The target is an NADPH-dependent FMN reductase-like domain-containing protein from saccharomyceta.

Target sequence: MSSIVRNSGNAARKSILILSASQYLSGRPISEVVKADWVKDKARDIADKFDNVGFTVDPTNVPETLECLQKTIQGNAWDGVIFGWCTRGRVEFTVLFEKMVSVVFRQASVQPELKIMFCEGPQDLVQTTRRNFAV

Starting nanobody, numbered sequentially along its chain: QVQLQESGGGLVQPGGSLRLSCAASGSISDSYVMGWYRQAPGKQREPVAISYSDGSTFYAEPVKGRFTISRDNAQNKVYLQMNSLKPEDTAVYYCWLFDGEDGTSSWGQGTQVTVSS

This is the structural model for those sequences.
């Protein structure tokens, strides 16, 4: 995470926080997942408008994950949060998903323009972003 | 609460095989994930193989084709068959269970696997 500066009134880049358990459930670091999806030809027309920051969800340590998520969501002016497929696409992670949603929704109560977004499947970050932002 | 007991670790020569077993006991929900993680000295714990309740599996790339996870839902056990073992497989192997009804993880105490010539 190198640059997350929000400029008002101009074509500033949007900061998107991506929540993914890929490292712990598939051995794939979130940075690789984000990069692979955003280097596709279909992303080229909008890639320069978004700063994508991965948050690693650790289902093996849920209390620490939720604490870190709360600090991360509060520590920057995010434009959007994407819930990745790993936690919402498998029934066994429904309760973990609810706990994470509760953390994010608490922040949305004081930041009503925050876009809360959900992937419909694997490798769906670009489409999820595109349908939620006027780009 | 869930208790996990691993067995089957040990010392083996390169090219050898081991079979790890893990038994889960206690208050286990109907929806749970079981699997194996490993931690080599000085490295982070990493997933090795995971068995999901729908029968699907995950294998880490370094072990694909050599390791096989299997699950006995009636006895709440998971097994890891490790073939063609290499020195880089040397690690403490941990059984892991994620309870889908309360969103919590449980770990075994670990069993050492050492692959050395």
């Amino acid at each position: 995470m190198s640059s997350i500066v929000r400029n008002s009134g101009n074509a500033a880049r949007k900061s998107i926080l991506i929540l993914s358990a890929s490292q712990y459930l598939s051995g794939r670091p979130i940075s690789e997942v984000v990069k692979a999806d955003w280097v596709k030809d279909k992303a080229r027309d909008i890639a320069d408008k978004f700063d994508n920051v991965g948050f690693t969800v650790d289902p093996t340590n849920v209390p620490e994950t939720l604490e870190c998520l709360q600090k991360t969501i509060q520590g920057n002016a995010w434009d959007g949060v994407i819930f990745g497929w790993c936690t919402r696409g498998r029934v066994e992670f429904t309760v973990l998903f609810e706990k994470m949603v509760s953390v994010v929704f608490r922040q949305a109560s004081v930041q009503p323009e925050l876009k809360i977004m959900f992937c419909e499947g694997p490798q769906d970050l670009v489409q999820t972003t595109r349908r939620n932002f006027a780009v | 609460q869930v208790q996990l007991q691993e067995s089957g670790g040990g010392l083996v020569q390169p090219g050898g095989s081991l079979r790890l077993s893990c038994a889960a006991s206690g208050s286990i929900s109907d929806s749970y994930v079981m699997g194996w993680y490993r931690q080599a000295p000085g490295k982070q714990r990493e997933p090795v193989a995971i068995s999901y309740s729908d029968g699907s599996t995950f294998y880490a790339e370094p072990v694909k084709g050599r390791f096989t996870i299997s699950r006995d839902n009636a006895q709440n056990k998971v097994y890891l068959q490790m073939n063609s073992l290499k020195p880089e497989d040397t690690a403490v192997y941990y059984c892991w269970l994620f309870d889908g009804e309360d969103g919590t993880s449980s770990w075994g105490q670990g069993t050492q696997v050492t692959v050395s010539s």

All structures and changes in binding described here are predictions, not measurements.

## Trial 1

Q: What happens when the binder changes Tyr52 to Trp in CDR2, with Gly100 to Lys and Asp102 to Glu in CDR3?

A: The modelled interaction gets much weaker, so the starting design remains the parent. Trp52 keeps tyrosine's contacts with target Arg90 and Phe93, and Lys100 reaches target Glu92. However, position 102 loses its backbone hydrogen bond to target Lys99, and binder Trp96 and Phe98 leave target Pro59. No single change can be blamed.

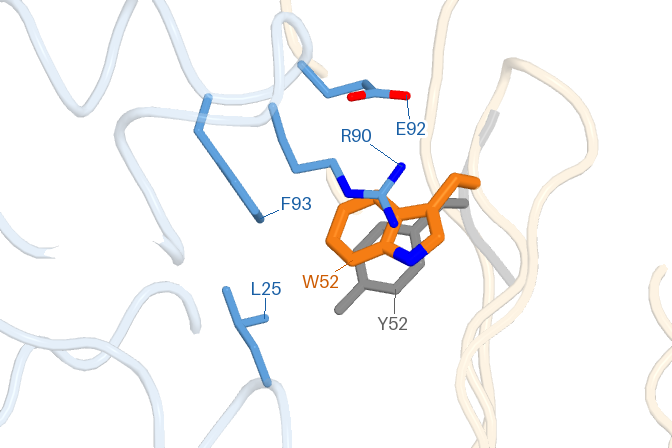
Tyr52 to Trp, old side chain gray and new orange, with target Leu25, Arg90, Glu92 and Phe93 in blue. Only one of the repeated predictions is pictured each time, with dashes for its possible hydrogen bonds; the description keeps to bonds found in a majority of the models.

## Trial 2

Q: What does Gly103 to Val do in the binder's CDR3?

A: It strengthens the modelled interaction and becomes part of the parent. Glycine only grazes target Val62, Val95 and Lys99, whereas valine rests against these and Leu96. Covering this largely nonpolar patch probably outweighs the lost backbone hydrogen bond between binder Asp102 and target Lys99.

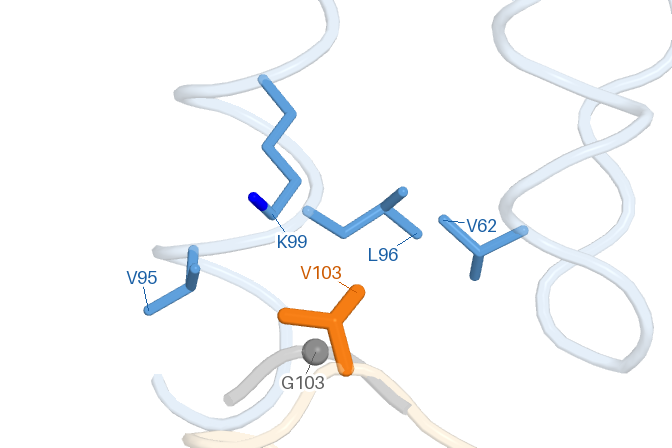
Gly103 to Val, with target Val62, Val95, Leu96 and Lys99.

## Trial 3

Q: How does the binder fare with Ser31 to Leu in CDR1 and Glu101 to Asp in CDR3?

A: The modelled interaction gets stronger, and both changes carry forward. Leucine lies against target Val91 and Glu92, which serine hardly reaches, while position 101 only brushes target Val95 either way. Leucine's larger surface is the likelier cause, though it is not tested alone.

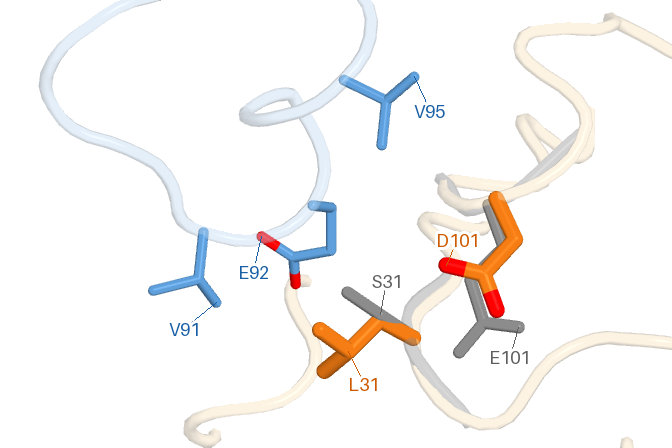
Ser31 to Leu and Glu101 to Asp, with target Val91, Glu92 and Val95.

## Trial 4

Q: What follows from Phe58 to Tyr in the binder's CDR2?

A: The modelled interaction is about the same, and the parent stays. The new hydroxyl allows a hydrogen bond to the backbone of target Ser26, but contact with target Leu25 is lost. Gain and loss may cancel.

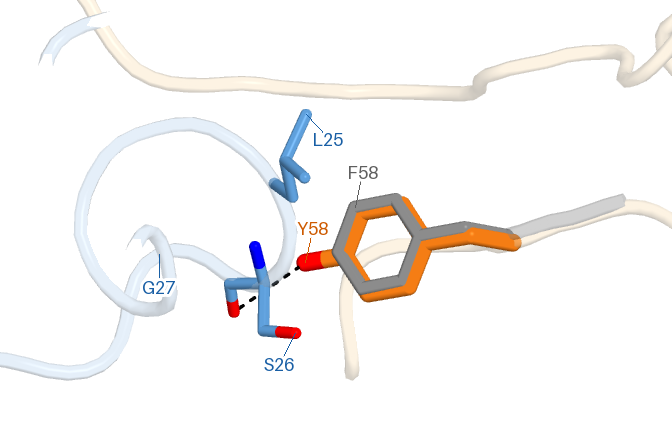
Phe58 to Tyr, with target Leu25, Ser26 and Gly27.

## Trial 5

Q: What is the effect of Val33 to Ile in the binder's CDR1?

A: The modelled interaction weakens, so valine stays. Both side chains touch target Glu92 and Phe93, while elsewhere binder Trp96 loses target Leu25. These contacts do not clearly explain the result.

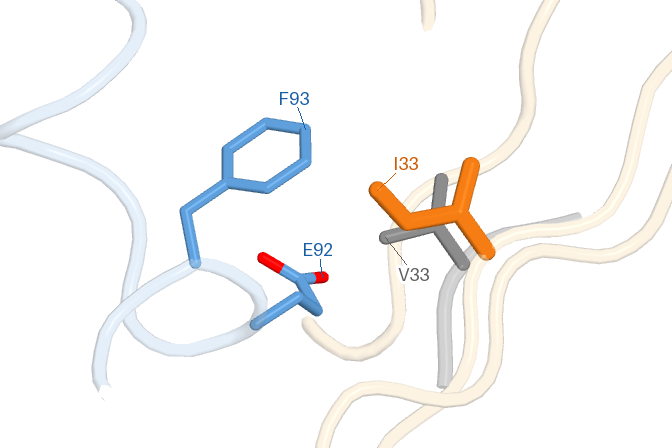
Val33 to Ile, with target Glu92 and Phe93.

## Trial 6

Q: What if the binder combines Tyr32 to Arg and Val33 to Ile in CDR1 with Tyr52 to Phe?

A: The modelled interaction holds roughly steady, and nothing carries forward. Position 32 still only skims target Glu92, and position 33 keeps its partners. Phe52 retains target Arg90 and Glu92 and adds Leu25, suggesting that tyrosine's hydroxyl is dispensable. The accompanying changes may offset the cost of Ile33.

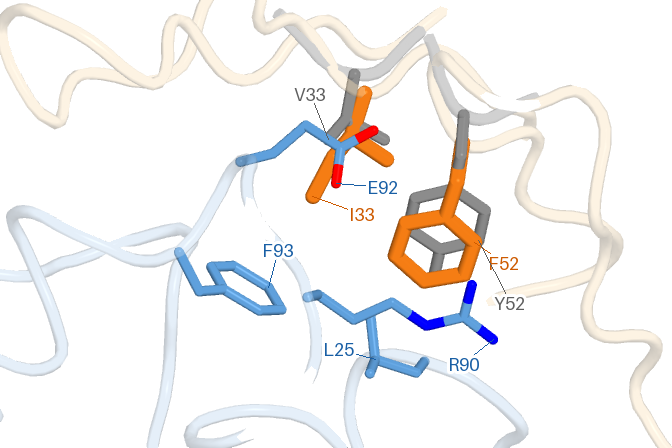
Tyr52 to Phe and Val33 to Ile, with target Leu25, Arg90, Glu92 and Phe93.

## Trial 7

Q: How does the binder respond to Tyr32 to Arg with Val103 to Trp?

A: Its modelled interaction gets weaker, and the parent stands. Arg32, like tyrosine, scarcely meets target Glu92. Trp103 keeps target Val62, Val95 and Lys99 but loses Leu96. The bulky ring may fit this patch poorly, although its effect is not isolated.

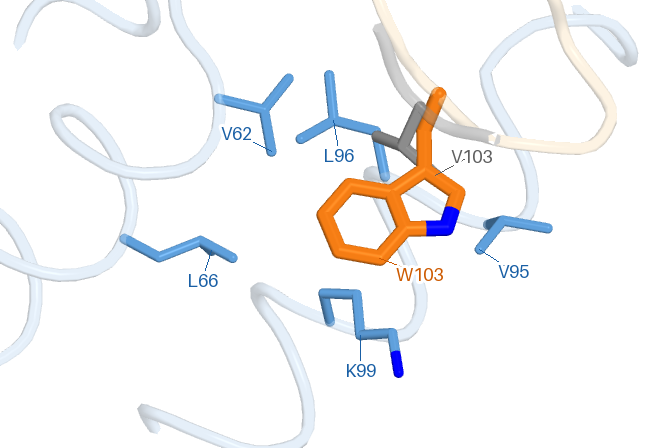
Val103 to Trp, with target Val62, Leu66, Val95, Leu96 and Lys99.

## Trial 8

Q: What comes of pairing Phe58 to Tyr with Phe98 to Val in the binder's CDR3?

A: A much weaker modelled interaction results, and both are dropped. Tyr58 bonds to the backbone of target Ser26 as it does alone, where it makes little difference, so position 98 is the likely cause. Phenylalanine there spans target Pro59, Phe93 and Leu96, while the shorter valine only grazes Pro59 and Phe93. Binder Trp96 also loses target Pro59.

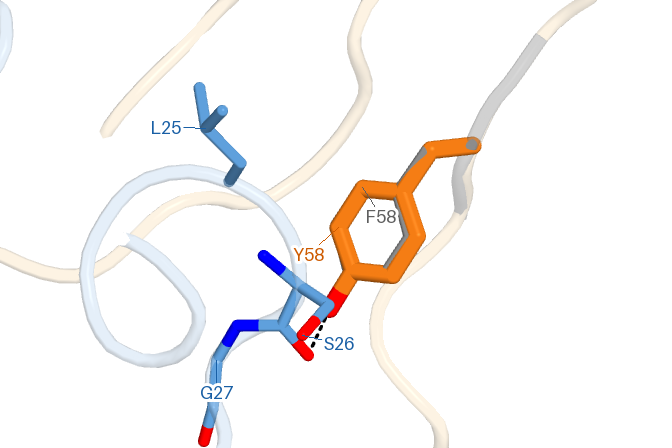
Phe58 to Tyr, beside target Leu25, Ser26 and Gly27.

## Trial 9

Q: What do Leu31 to Phe, Ser53 to Asp in CDR2, and Asp101 to Glu do to the binder?

A: They greatly weaken the modelled interaction, and the parent is kept. The binder shifts, and none of the changed residues holds a stable contact. Position 31 leaves target Val91 and Glu92, and position 53 loses its backbone and side-chain hydrogen bonds to Glu92. Repulsion between Asp53 and that glutamate is plausible, but the changes are not separated.

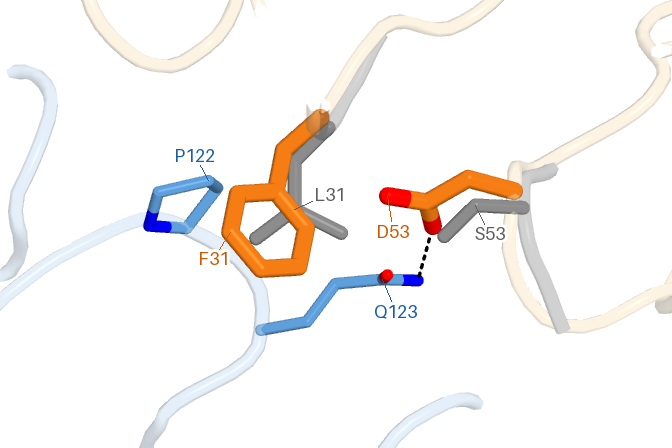
Ser53 to Asp and Leu31 to Phe, with the old binder laid onto the new pose, and target Pro122 and Gln123.

## Trial 10

Q: What happens when the binder takes Val33 to Ile and Phe58 to Tyr together?

A: The modelled interaction is essentially unchanged, as is the parent. Ile33 keeps target Glu92 and Phe93. Tyr58 bonds to the backbone of target Ser26, this time without giving up Leu25, which may compensate for the isoleucine.

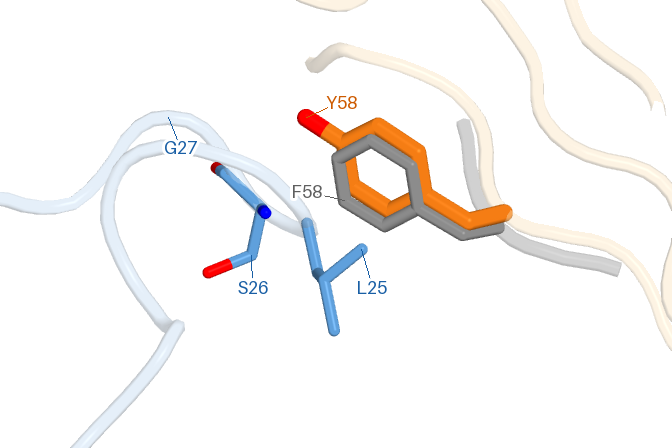
Phe58 to Tyr, near target Leu25, Ser26 and Gly27.

## Trial 11

Q: How do Ile50 to Leu, Ser56 to Phe and Phe58 to Val, all in CDR2, affect the binder?

A: The modelled interaction gets stronger, making this the new parent. Leu50 keeps target Leu25, while Val58 keeps target Ser26 but loses Leu25. Phe56 replaces a hydrogen bond to target Arg90 with close packing, and aromatic rings often suit arginine's flat charged group. Binder Pro47 gains target Leu25 and binder Tyr52 regains target Phe93, though binder Asp54 nears the like-charged target Glu92. The credit belongs to the set.

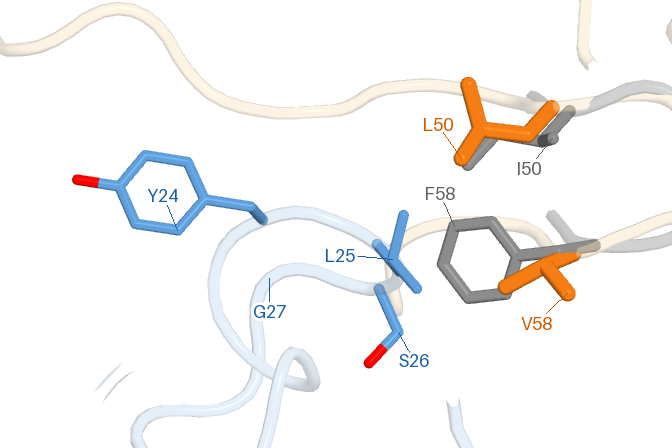
Phe58 to Val and Ile50 to Leu, with target Tyr24, Leu25, Ser26 and Gly27.

## Trial 12

Q: What results from changing binder Tyr52 to Asp and Val103 to Thr?

A: The modelled interaction is weaker, and neither is kept. Asp52 loses target Arg90 and Phe93 and puts a negative charge beside Glu92. Thr103 preserves valine's contacts and adds a hydrogen bond to target Lys99, so position 52 seems the likelier source of the loss.

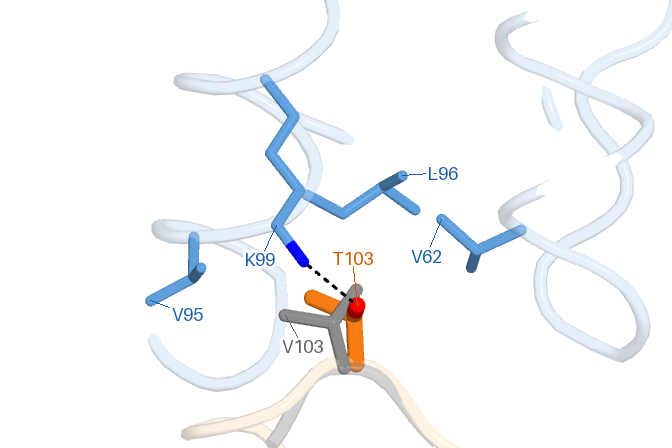
Val103 to Thr, with target Val62, Val95, Leu96 and Lys99.

## Trial 13

Q: What about binder Tyr52 to Ala on its own?

A: This weakens the modelled interaction, so tyrosine remains. Its ring lies against target Arg90, Glu92 and Phe93, whereas alanine only brushes Arg90 and Glu92. Removing the ring appears costly even without adding a charge.

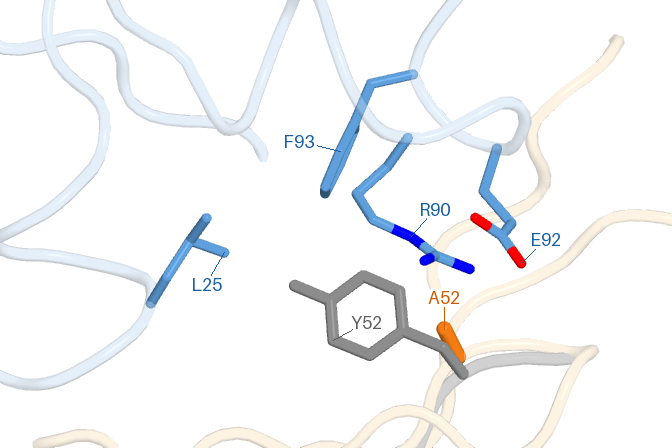
Tyr52 to Ala, with target Leu25, Arg90, Glu92 and Phe93.

## Trial 14

Q: Where do Leu31 to Gln, Phe98 to Trp and Gly100 to Tyr leave the binder?

A: With a weaker modelled interaction, so the parent stays. Trp98 adds target Val62 and a hydrogen bond to the backbone of Glu92, and Tyr100 covers target Val91, Glu92, Thr94 and Val95. Yet Gln31 hardly reaches leucine's former partners, and binder Ser105 loses its hydrogen bond to the backbone of target Pro59. These losses may outweigh the added contact.

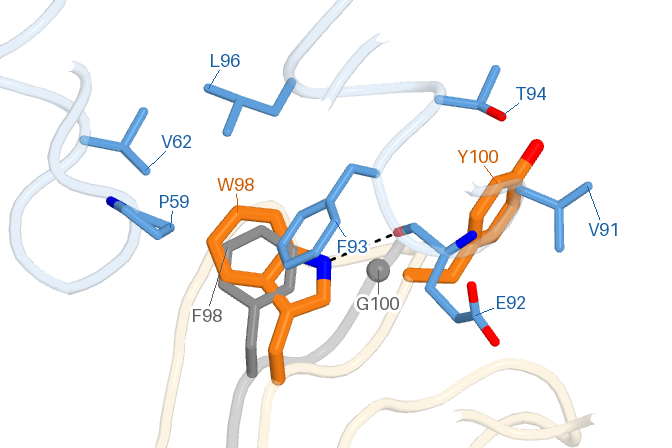
Phe98 to Trp and Gly100 to Tyr, with target residues including Pro59, Val62, Val91 and Glu92.

## Trial 15

Q: What does binder Val103 to Ala do?

A: It leaves the modelled interaction about level, and valine is retained. Alanine gives up target Val62 and Lys99 but still meets Val95 and Leu96, suggesting that these are the partners that matter here.

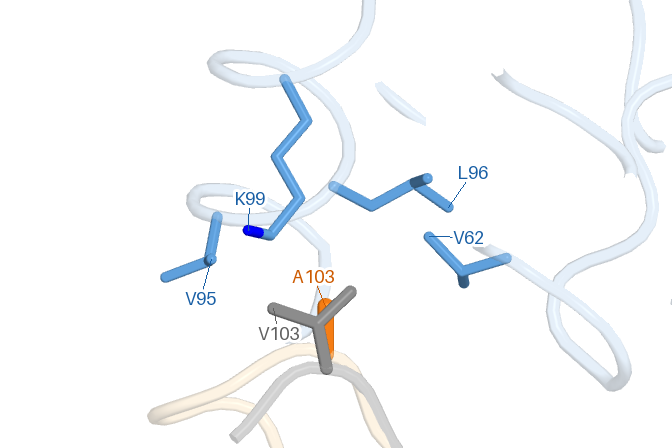
Val103 to Ala, with target Val62, Val95, Leu96 and Lys99.

## The resulting design

The best design comes from trial 11, with a much stronger modelled interaction than the start. It carries Ser31 to Leu, Ile50 to Leu, Ser56 to Phe, Phe58 to Val, Glu101 to Asp and Gly103 to Val.

Final sequence: QVQLQESGGGLVQPGGSLRLSCAASGSISDLYVMGWYRQAPGKQREPVALSYSDGFTVYAEPVKGRFTISRDNAQNKVYLQMNSLKPEDTAVYYCWLFDGDDVTSSWGQGTQVTVSS

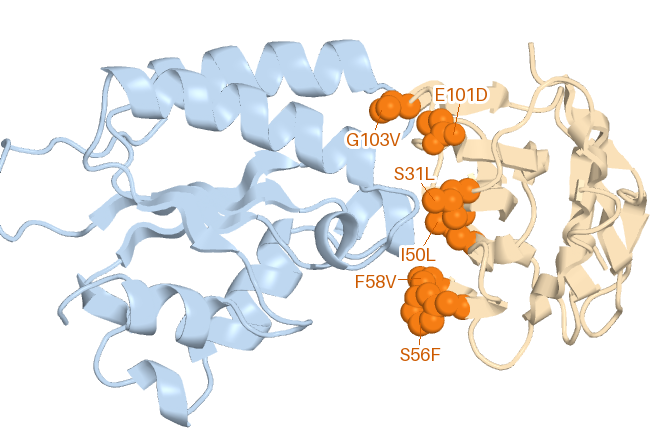
The final complex, target pale blue and binder pale orange, with side chains that differ from the start as orange spheres.

## What this target wants

The predictions favor a binder that surrounds the target loop from Arg90 to Phe93. On the binder, that means a ring at 52, valine at 33, hydrogen bonds from Ser53 and a salt bridge from Asp54. Leu31 and Phe56 also appear to suit this loop, though each arrives with other changes.

In CDR3, they favor Phe98 reaching target Pro59, Phe93 and Leu96, and a small nonpolar residue at 103 against target Val95 and Leu96. Binder Tyr37, Pro47, Leu50 and Val58 cover target Tyr24 to Gly27, while binder Trp96, Ser105 and Trp107, never varied, hold the Pro59 and Thr60 loop.

The predictions disfavor small replacements for the rings at 52 and 98 and, less certainly, acidic residues at 52 or 53 and great bulk at 103. An extra hydrogen bond or a broader contact does not by itself ensure stronger predicted binding.